The target was acyl carrier protein from Aquificota.

Target sequence: MVKVEDIIALIGEIESLKDKVKSLDPSASVYEQGIDSLDMLSVFLAIQEKYGIDIPDEDIPNLTSIKDIVEYINDRKG

Starting nanobody, numbered sequentially along the chain: QVQLQESGGGLVQAGGSLRLSCAASGRTFSILNLGWFRQAPGTEREFVAAIDTLLGIKYYADSVKGRFTISIDKAKNTVYLQMNSLKPEDTAVYYCAATESANPYAEYDYWGQGTQVTVSS

The two are predicted to dock like this:
Amino acid sequence: MVKVEDIIALIGEIESLKDKVKSLDPSASVYEQGIDSLDMLSVFLAIQEKYGIDIPDEDIPNLTSIKDIVEYINDRKG
Amino acid sequence: QVQLQESGGGLVQAGGSLRLSCAASGRTFSILNLGWFRQAPGTEREFVAAIDTLLGIKYYADSVKGRFTISIDKAKNTVYLQMNSLKPEDTAVYYCAATESANPYAEYDYWGQGTQVTVSS
Repeated sequence: MVKVEDIIALIGEIESLKDKVKSLDPSASVYEQGIDSLDMLSVFLAIQEKYGIDIPDEDIPNLTSIKDIVEYINDRKG
Repeated sequence: QVQLQESGGGLVQAGGSLRLSCAASGRTFSILNLGWFRQAPGTEREFVAAIDTLLGIKYYADSVKGRFTISIDKAKNTVYLQMNSLKPEDTAVYYCAATESANPYAEYDYWGQGTQVTVSS
């Protein structure tokens, strides 16, 4: 079962995000916390690679917080 | 290199709705955000809404959240602004804009000519 801290750690491995990840509120939109769509594209690609899932384009706009992402991964693995 | 053409403006009573359209043409492949701005007489142009072309993330000014919806039809290269529950304070010239920046709040590079929206009380 993937946890919030697992996704925080994954984001922290991305060079452009490692300094921002410490202050992220997991329940709030990352796009309201200084992260842009280019950054999140990298995050979604890393998630797909690490967890072996495919995230359809239609689902991505609804995955705006770390909490949403964690719930999504666990639902798809489940 | 990018041309933007707005349409759909007009006169509407308070509480009414309008849908603005913005057709984009030219070298649109480098555009990362499409947005709507507005300017009333005697005021500075203000951000209204934007949508990014990579992930479809939508951004709204606080004054329009819950009332306005931005959307994009990629097949038609057209962005829309659905404006509901309109107020006299929404009266302005509405501009479509495009930027090559991933930051929806950065300076926008391309601008349309504008379309007038007038909301009567």

Nothing was tested at the bench; every structure and every effect on binding came from a model.

## Variant 1: L54M/Y59E

For binding to the target, L54M/Y59E was predicted to be strongly unfavorable. The comparison was with the reference, our best design so far, which here was the starting nanobody. In its CDR2, Leu54 rested against target Ser37 and Leu38, and Tyr59 against target Tyr31. The variant could not be placed reliably on the target. Trading a branched side chain for a flexible one, or an aromatic ring for a charge, might have spoiled the packing, but the two effects could not be separated.

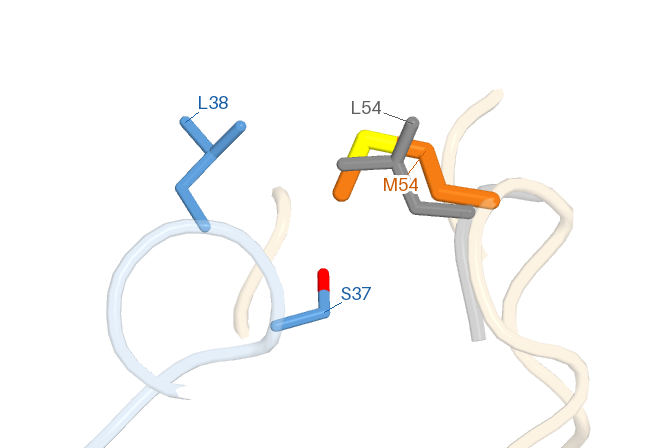
L54M is shown near target Ser37 and Leu38, with the old side chain gray, the new one orange and target residues blue. These views use one predicted model apiece and draw its polar contacts as dashes; only those that persist from model to model count as bonds in the text.

## Variant 2: L55Y

Introduce L55Y, and what the model gave us was a decline in binding. Leu55, in CDR2, had nestled among target Ser37, Met40, Leu41, Phe44 and Ile60, a largely hydrophobic, helical patch. With tyrosine, no dependable binding position emerged. A broad, rigid ring probably suited that patch less well than a compact aliphatic side chain.

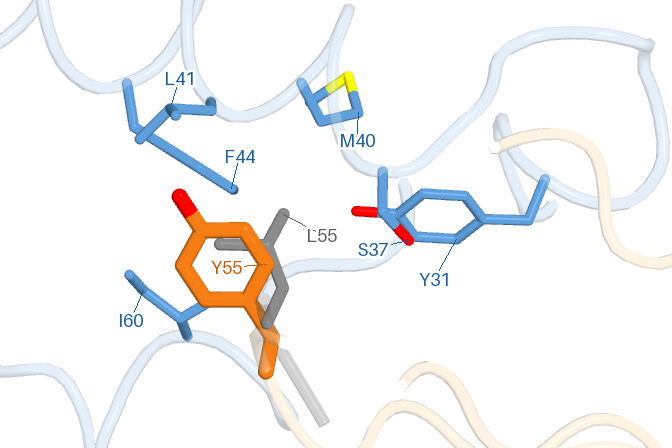
L55Y is shown with target Tyr31, Ser37, Met40, Leu41, Phe44 and Ile60.

## Variant 3: L32M/L54M

Computed for L32M/L54M: weaker binding to the target. Leu32, in CDR1, had no consistent contact with the target, while binder Leu54 lay against Ser37 and Leu38. The variant's placement was uncertain. Met54 had now appeared in two setbacks, which made it a suspect, though each time it had company.

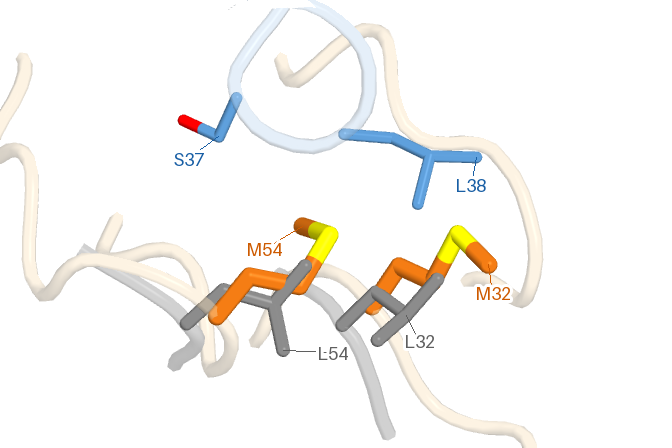
L54M and L32M are shown with target Ser37 and Leu38.

## Variant 4: Y105N

The model judged Y105N highly unfavorable for binding. Tyr105, in CDR3, made no persistent contact with the target in the reference, yet with asparagine the complex could not be modelled convincingly. The contacts did not explain this. Perhaps the large ring helped support the loop.

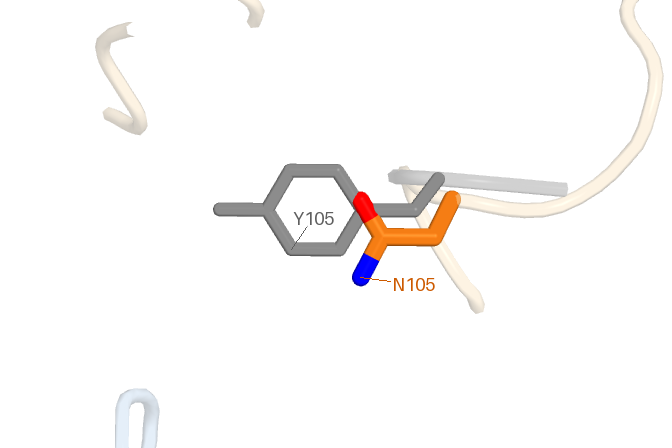
Y105N is shown with the variant laid onto the earlier design's pose, and no target residue close enough to draw.

## Variant 5: L32F/A102G

Introducing L32F/A102G brought a decline in predicted binding. Binder Leu32 had no regular partner on the target, but Ala102, in CDR3, touched Asp36 in a target loop. The variant found no trustworthy position. Glycine removed a methyl group and may have loosened CDR3, while phenylalanine added bulk in CDR1; either could have been responsible.

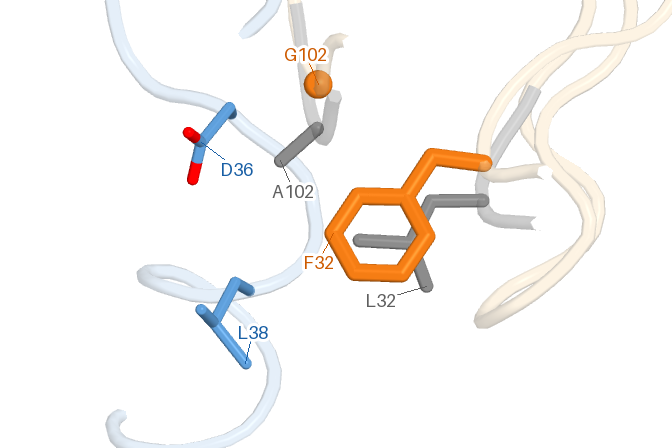
A102G and L32F are shown with target Asp36 and Leu38.

## Variant 6: D52H

Computed for D52H: much weaker binding to the target. Asp52, in CDR2, had sat against target Ser37 and formed a hydrogen bond with it. With histidine, the model could not settle on a complex. A short carboxylate is a natural partner for serine, and the larger imidazole ring may not have fitted the same space.

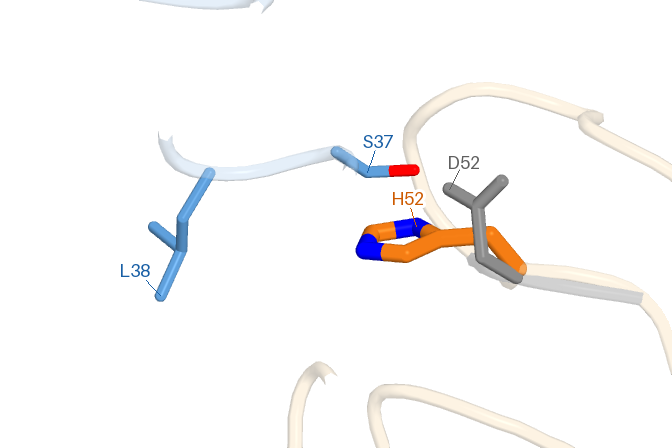
D52H is shown near target Ser37 and Leu38, with the variant laid onto the earlier design's pose.

## Variant 7: L54Y

L54Y came out as strongly unfavorable for predicted binding. The binder's leucine had met target Ser37 and Leu38, whereas the tyrosine variant had no reliable placement. The site seemed to need something more specific than a nonpolar surface, and a large, flat ring was a poor copy of leucine's shape.

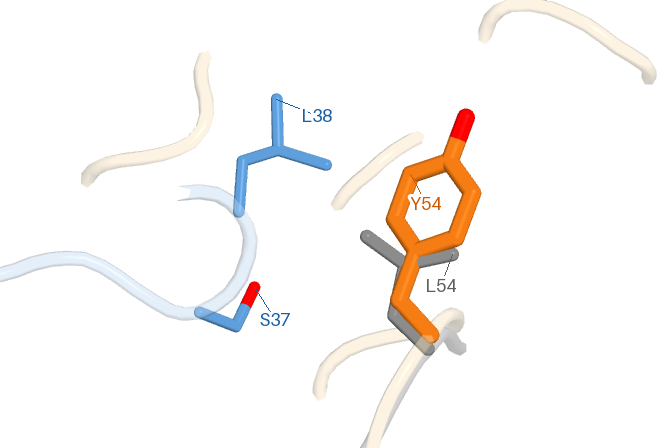
L54Y is shown with target Ser37 and Leu38.

## Variant 8: L54T

Introduce L54T, and the result was a steep decline in modelled binding. Again the position on the target became uncertain. Threonine is shorter and more polar than leucine, so it may have failed to cover target Ser37 and Leu38 as Leu54 had. Going smaller had served no better than going larger.

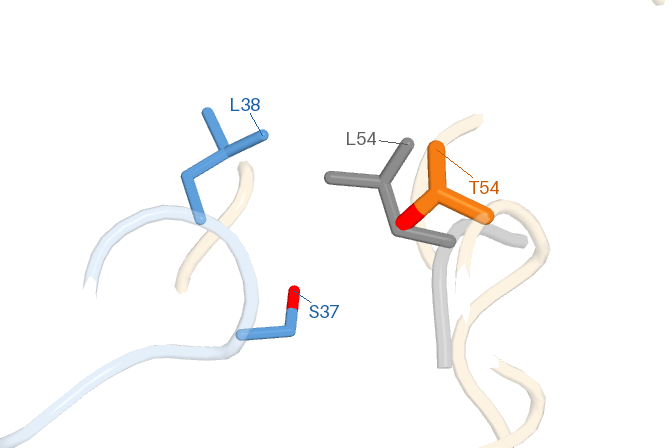
L54T is shown with target Ser37 and Leu38.

## Variant 9: L32H/I57V

Computed for L32H/I57V: weaker binding to the target. Ile57, in CDR2, had leaned on target Tyr31, while binder Leu32 had no lasting contact. The variant gave no convincing complex. Valine trimmed one carbon from a contacting side chain, and histidine put a polar ring in CDR1. We could not tell which mattered.

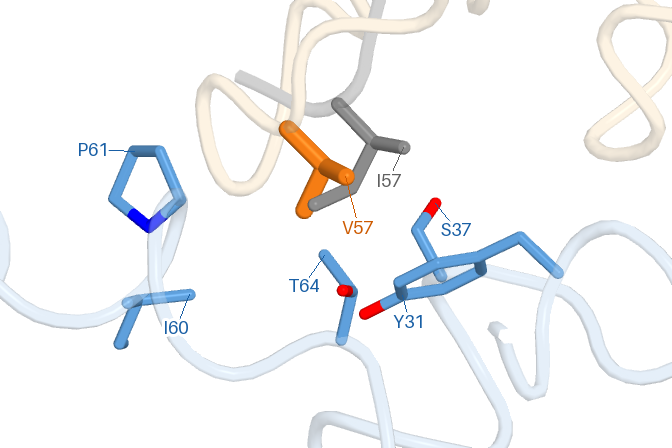
I57V is shown with target Tyr31, Ser37, Ile60, Pro61 and Thr64.

## Variant 10: I57V/S101D

Toward this target, I57V/S101D was predicted to be favorable, and it became the new reference. Binder Val57 kept isoleucine's contact with target Tyr31. Position 101, in CDR3, had no consistent target contact as either serine or aspartate. The contacts therefore did not explain the gain, and neither mutation could claim it alone. Still, valine was evidently tolerated here, which cast suspicion on L32H in the previous variant.

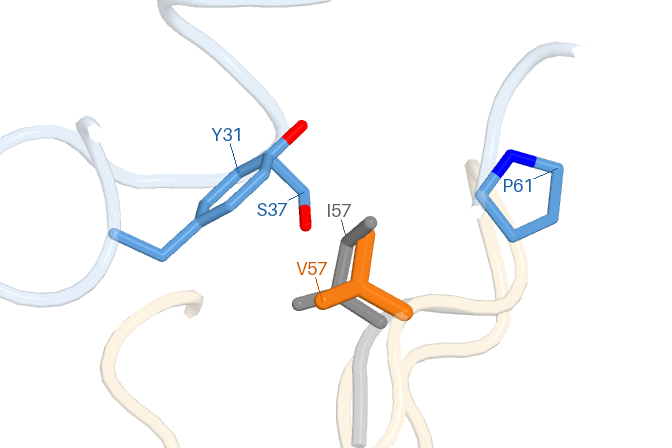
I57V is shown with target Tyr31, Ser37 and Pro61.

## Variant 11: L54N

Introducing L54N into the new reference gave a sharp decline in predicted binding. Binder Leu54 had still been resting on target Ser37 and Leu38; the asparagine variant could not be positioned with confidence. Asparagine roughly resembles leucine in outline but ends in a polar amide, suggesting that hydrophobic character mattered beside Leu38 as well as shape.

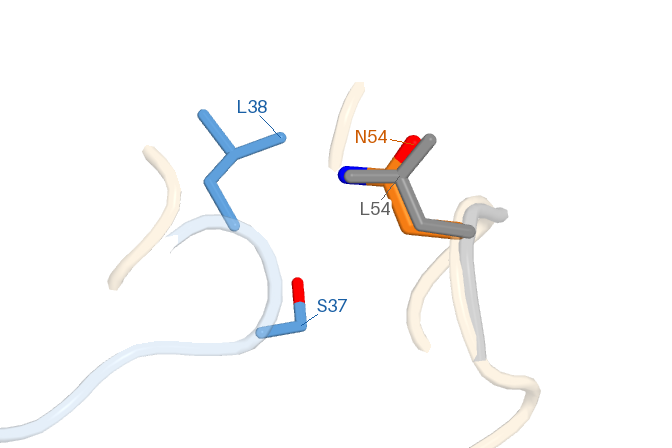
L54N is shown with target Ser37 and Leu38.

## Variant 12: G56F

Computed for G56F: weaker binding to the target. Gly56, in CDR2, only grazed target Pro61, and phenylalanine did no more, so the ring added bulk without a real new contact. Glycine can adopt backbone angles that other residues find costly, and the loop may have depended on that freedom.

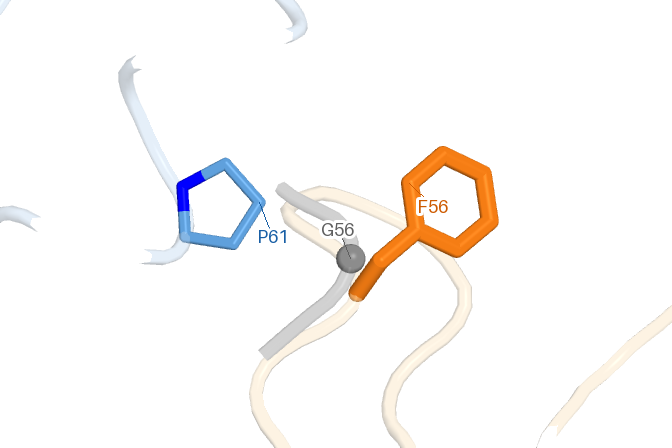
G56F is shown with target Pro61.

## Variant 13: L54M

On its own, L54M was unfavorable for modelled binding. Binder Met54 reached target Ser37 and Leu38 just as leucine did, so no lost partner accounted for the decline. The unbranched, more flexible chain may have fitted less snugly. This supported the idea that L54M had contributed to the earlier setbacks, although the reference had since changed.

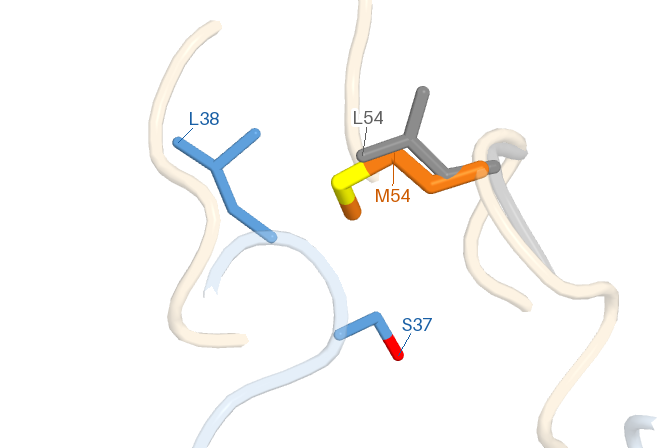
L54M is shown with target Ser37 and Leu38.

## Variant 14: F29D/K58R

Introduce F29D/K58R, and the model showed essentially no shift in binding, so the reference stayed. Position 29, in CDR1, had no regular target contact before or after. In CDR2, Arg58 just brushed target Asn62, where lysine had made no consistent contact. Binder Lys65 also gained a salt bridge with target Glu32. Its benefit may have been small, as is common for exposed charge pairs, or offset by another change.

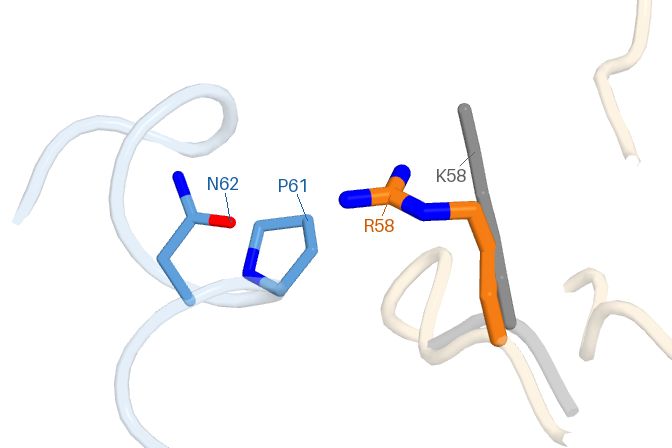
K58R is shown with target Pro61 and Asn62.

## Variant 15: P104A

Computed for P104A: tighter binding to the target, making this the new reference, with I57V/S101D retained. Neither proline nor alanine at this CDR3 position made a persistent target contact. Next door, however, binder Tyr105 now lay against target Glu32 and formed a hydrogen bond with it. Removing proline's backbone constraint plausibly let the loop bring that tyrosine into play. Meanwhile, binder Asp52 lost its hydrogen bond to target Ser37 while staying in contact, so that bond was apparently dispensable here.

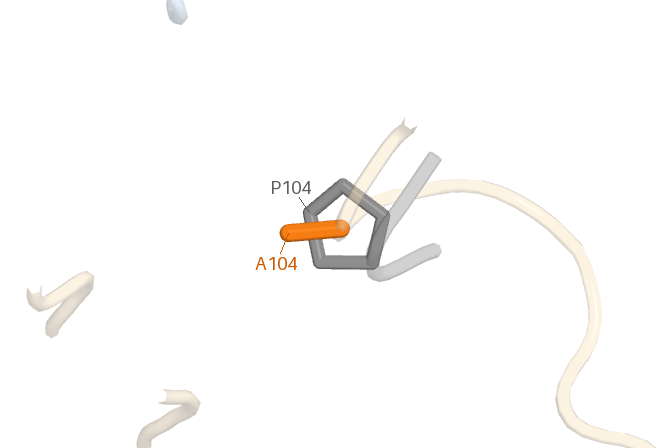
P104A is shown with no target residue close enough to draw.

## Variant 16: L55F

For binding to the target, L55F was predicted to be highly unfavorable. Binder Phe55 touched the same target residues as leucine: Ser37, Met40, Leu41, Phe44 and Ile60. But binder Asp52 lost its contact with Ser37, hinting that the ring displaced nearby parts of CDR2. Both aromatic replacements had now fared poorly, so tyrosine's hydroxyl was unlikely to have been the whole problem.

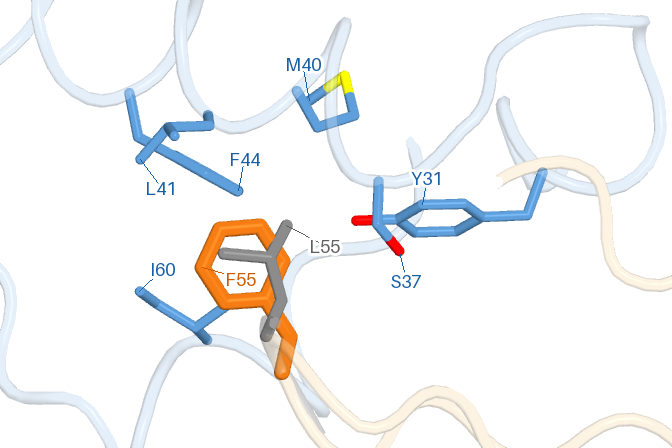
L55F is shown with target Tyr31, Ser37, Met40, Leu41, Phe44 and Ile60.

## What the predictions favored

The best design overall was variant 15, carrying I57V/S101D/P104A. Its predicted binding was far better than that of the starting nanobody, though the modelled interface was only moderately confident.

Final sequence: QVQLQESGGGLVQAGGSLRLSCAASGRTFSILNLGWFRQAPGTEREFVAAIDTLLGVKYYADSVKGRFTISIDKAKNTVYLQMNSLKPEDTAVYYCAATEDANAYAEYDYWGQGTQVTVSS

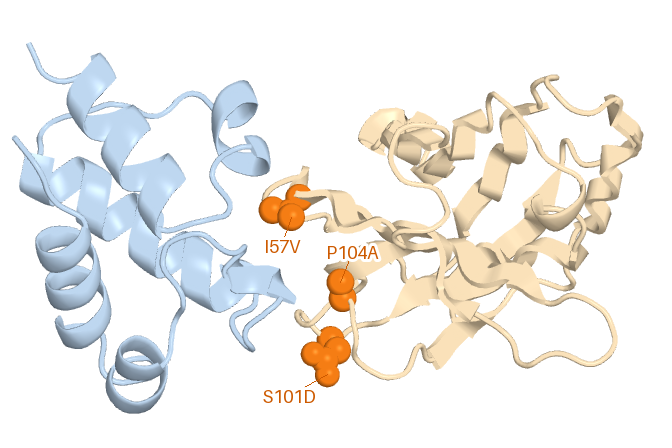
The whole final complex is shown with the target pale blue, the binder pale orange and side chains that differ from the start as orange spheres.

The predictions favored a CDR2 built around two leucines: Leu54 against target Ser37 and Leu38, and Leu55 in the patch formed by Ser37, Met40, Leu41, Phe44 and Ile60. Beside them, they preferred the short Asp52 to histidine at target Ser37, and Gly56 to phenylalanine. Binder Val57 and Tyr59 supplied aliphatic and aromatic surfaces for target Tyr31, though neither position was tested alone.

In CDR3, the favored arrangement had the small Ala102 against target Asp36 and Leu38, and alanine in place of proline at 104, with Tyr105 offering packing and a hydrogen bond to target Glu32. Binder Asp101 was carried along, its own contribution unresolved.

What the predictions argued against was aromatic bulk at binder positions 54 to 56, polar residues or methionine at 54, and asparagine at 105. Changes at binder position 32 also warranted caution, although they always came paired with another mutation. Above all, this target appeared to want compact, branched hydrophobic side chains on its helical patch, with a CDR3 tyrosine able to reach Glu32.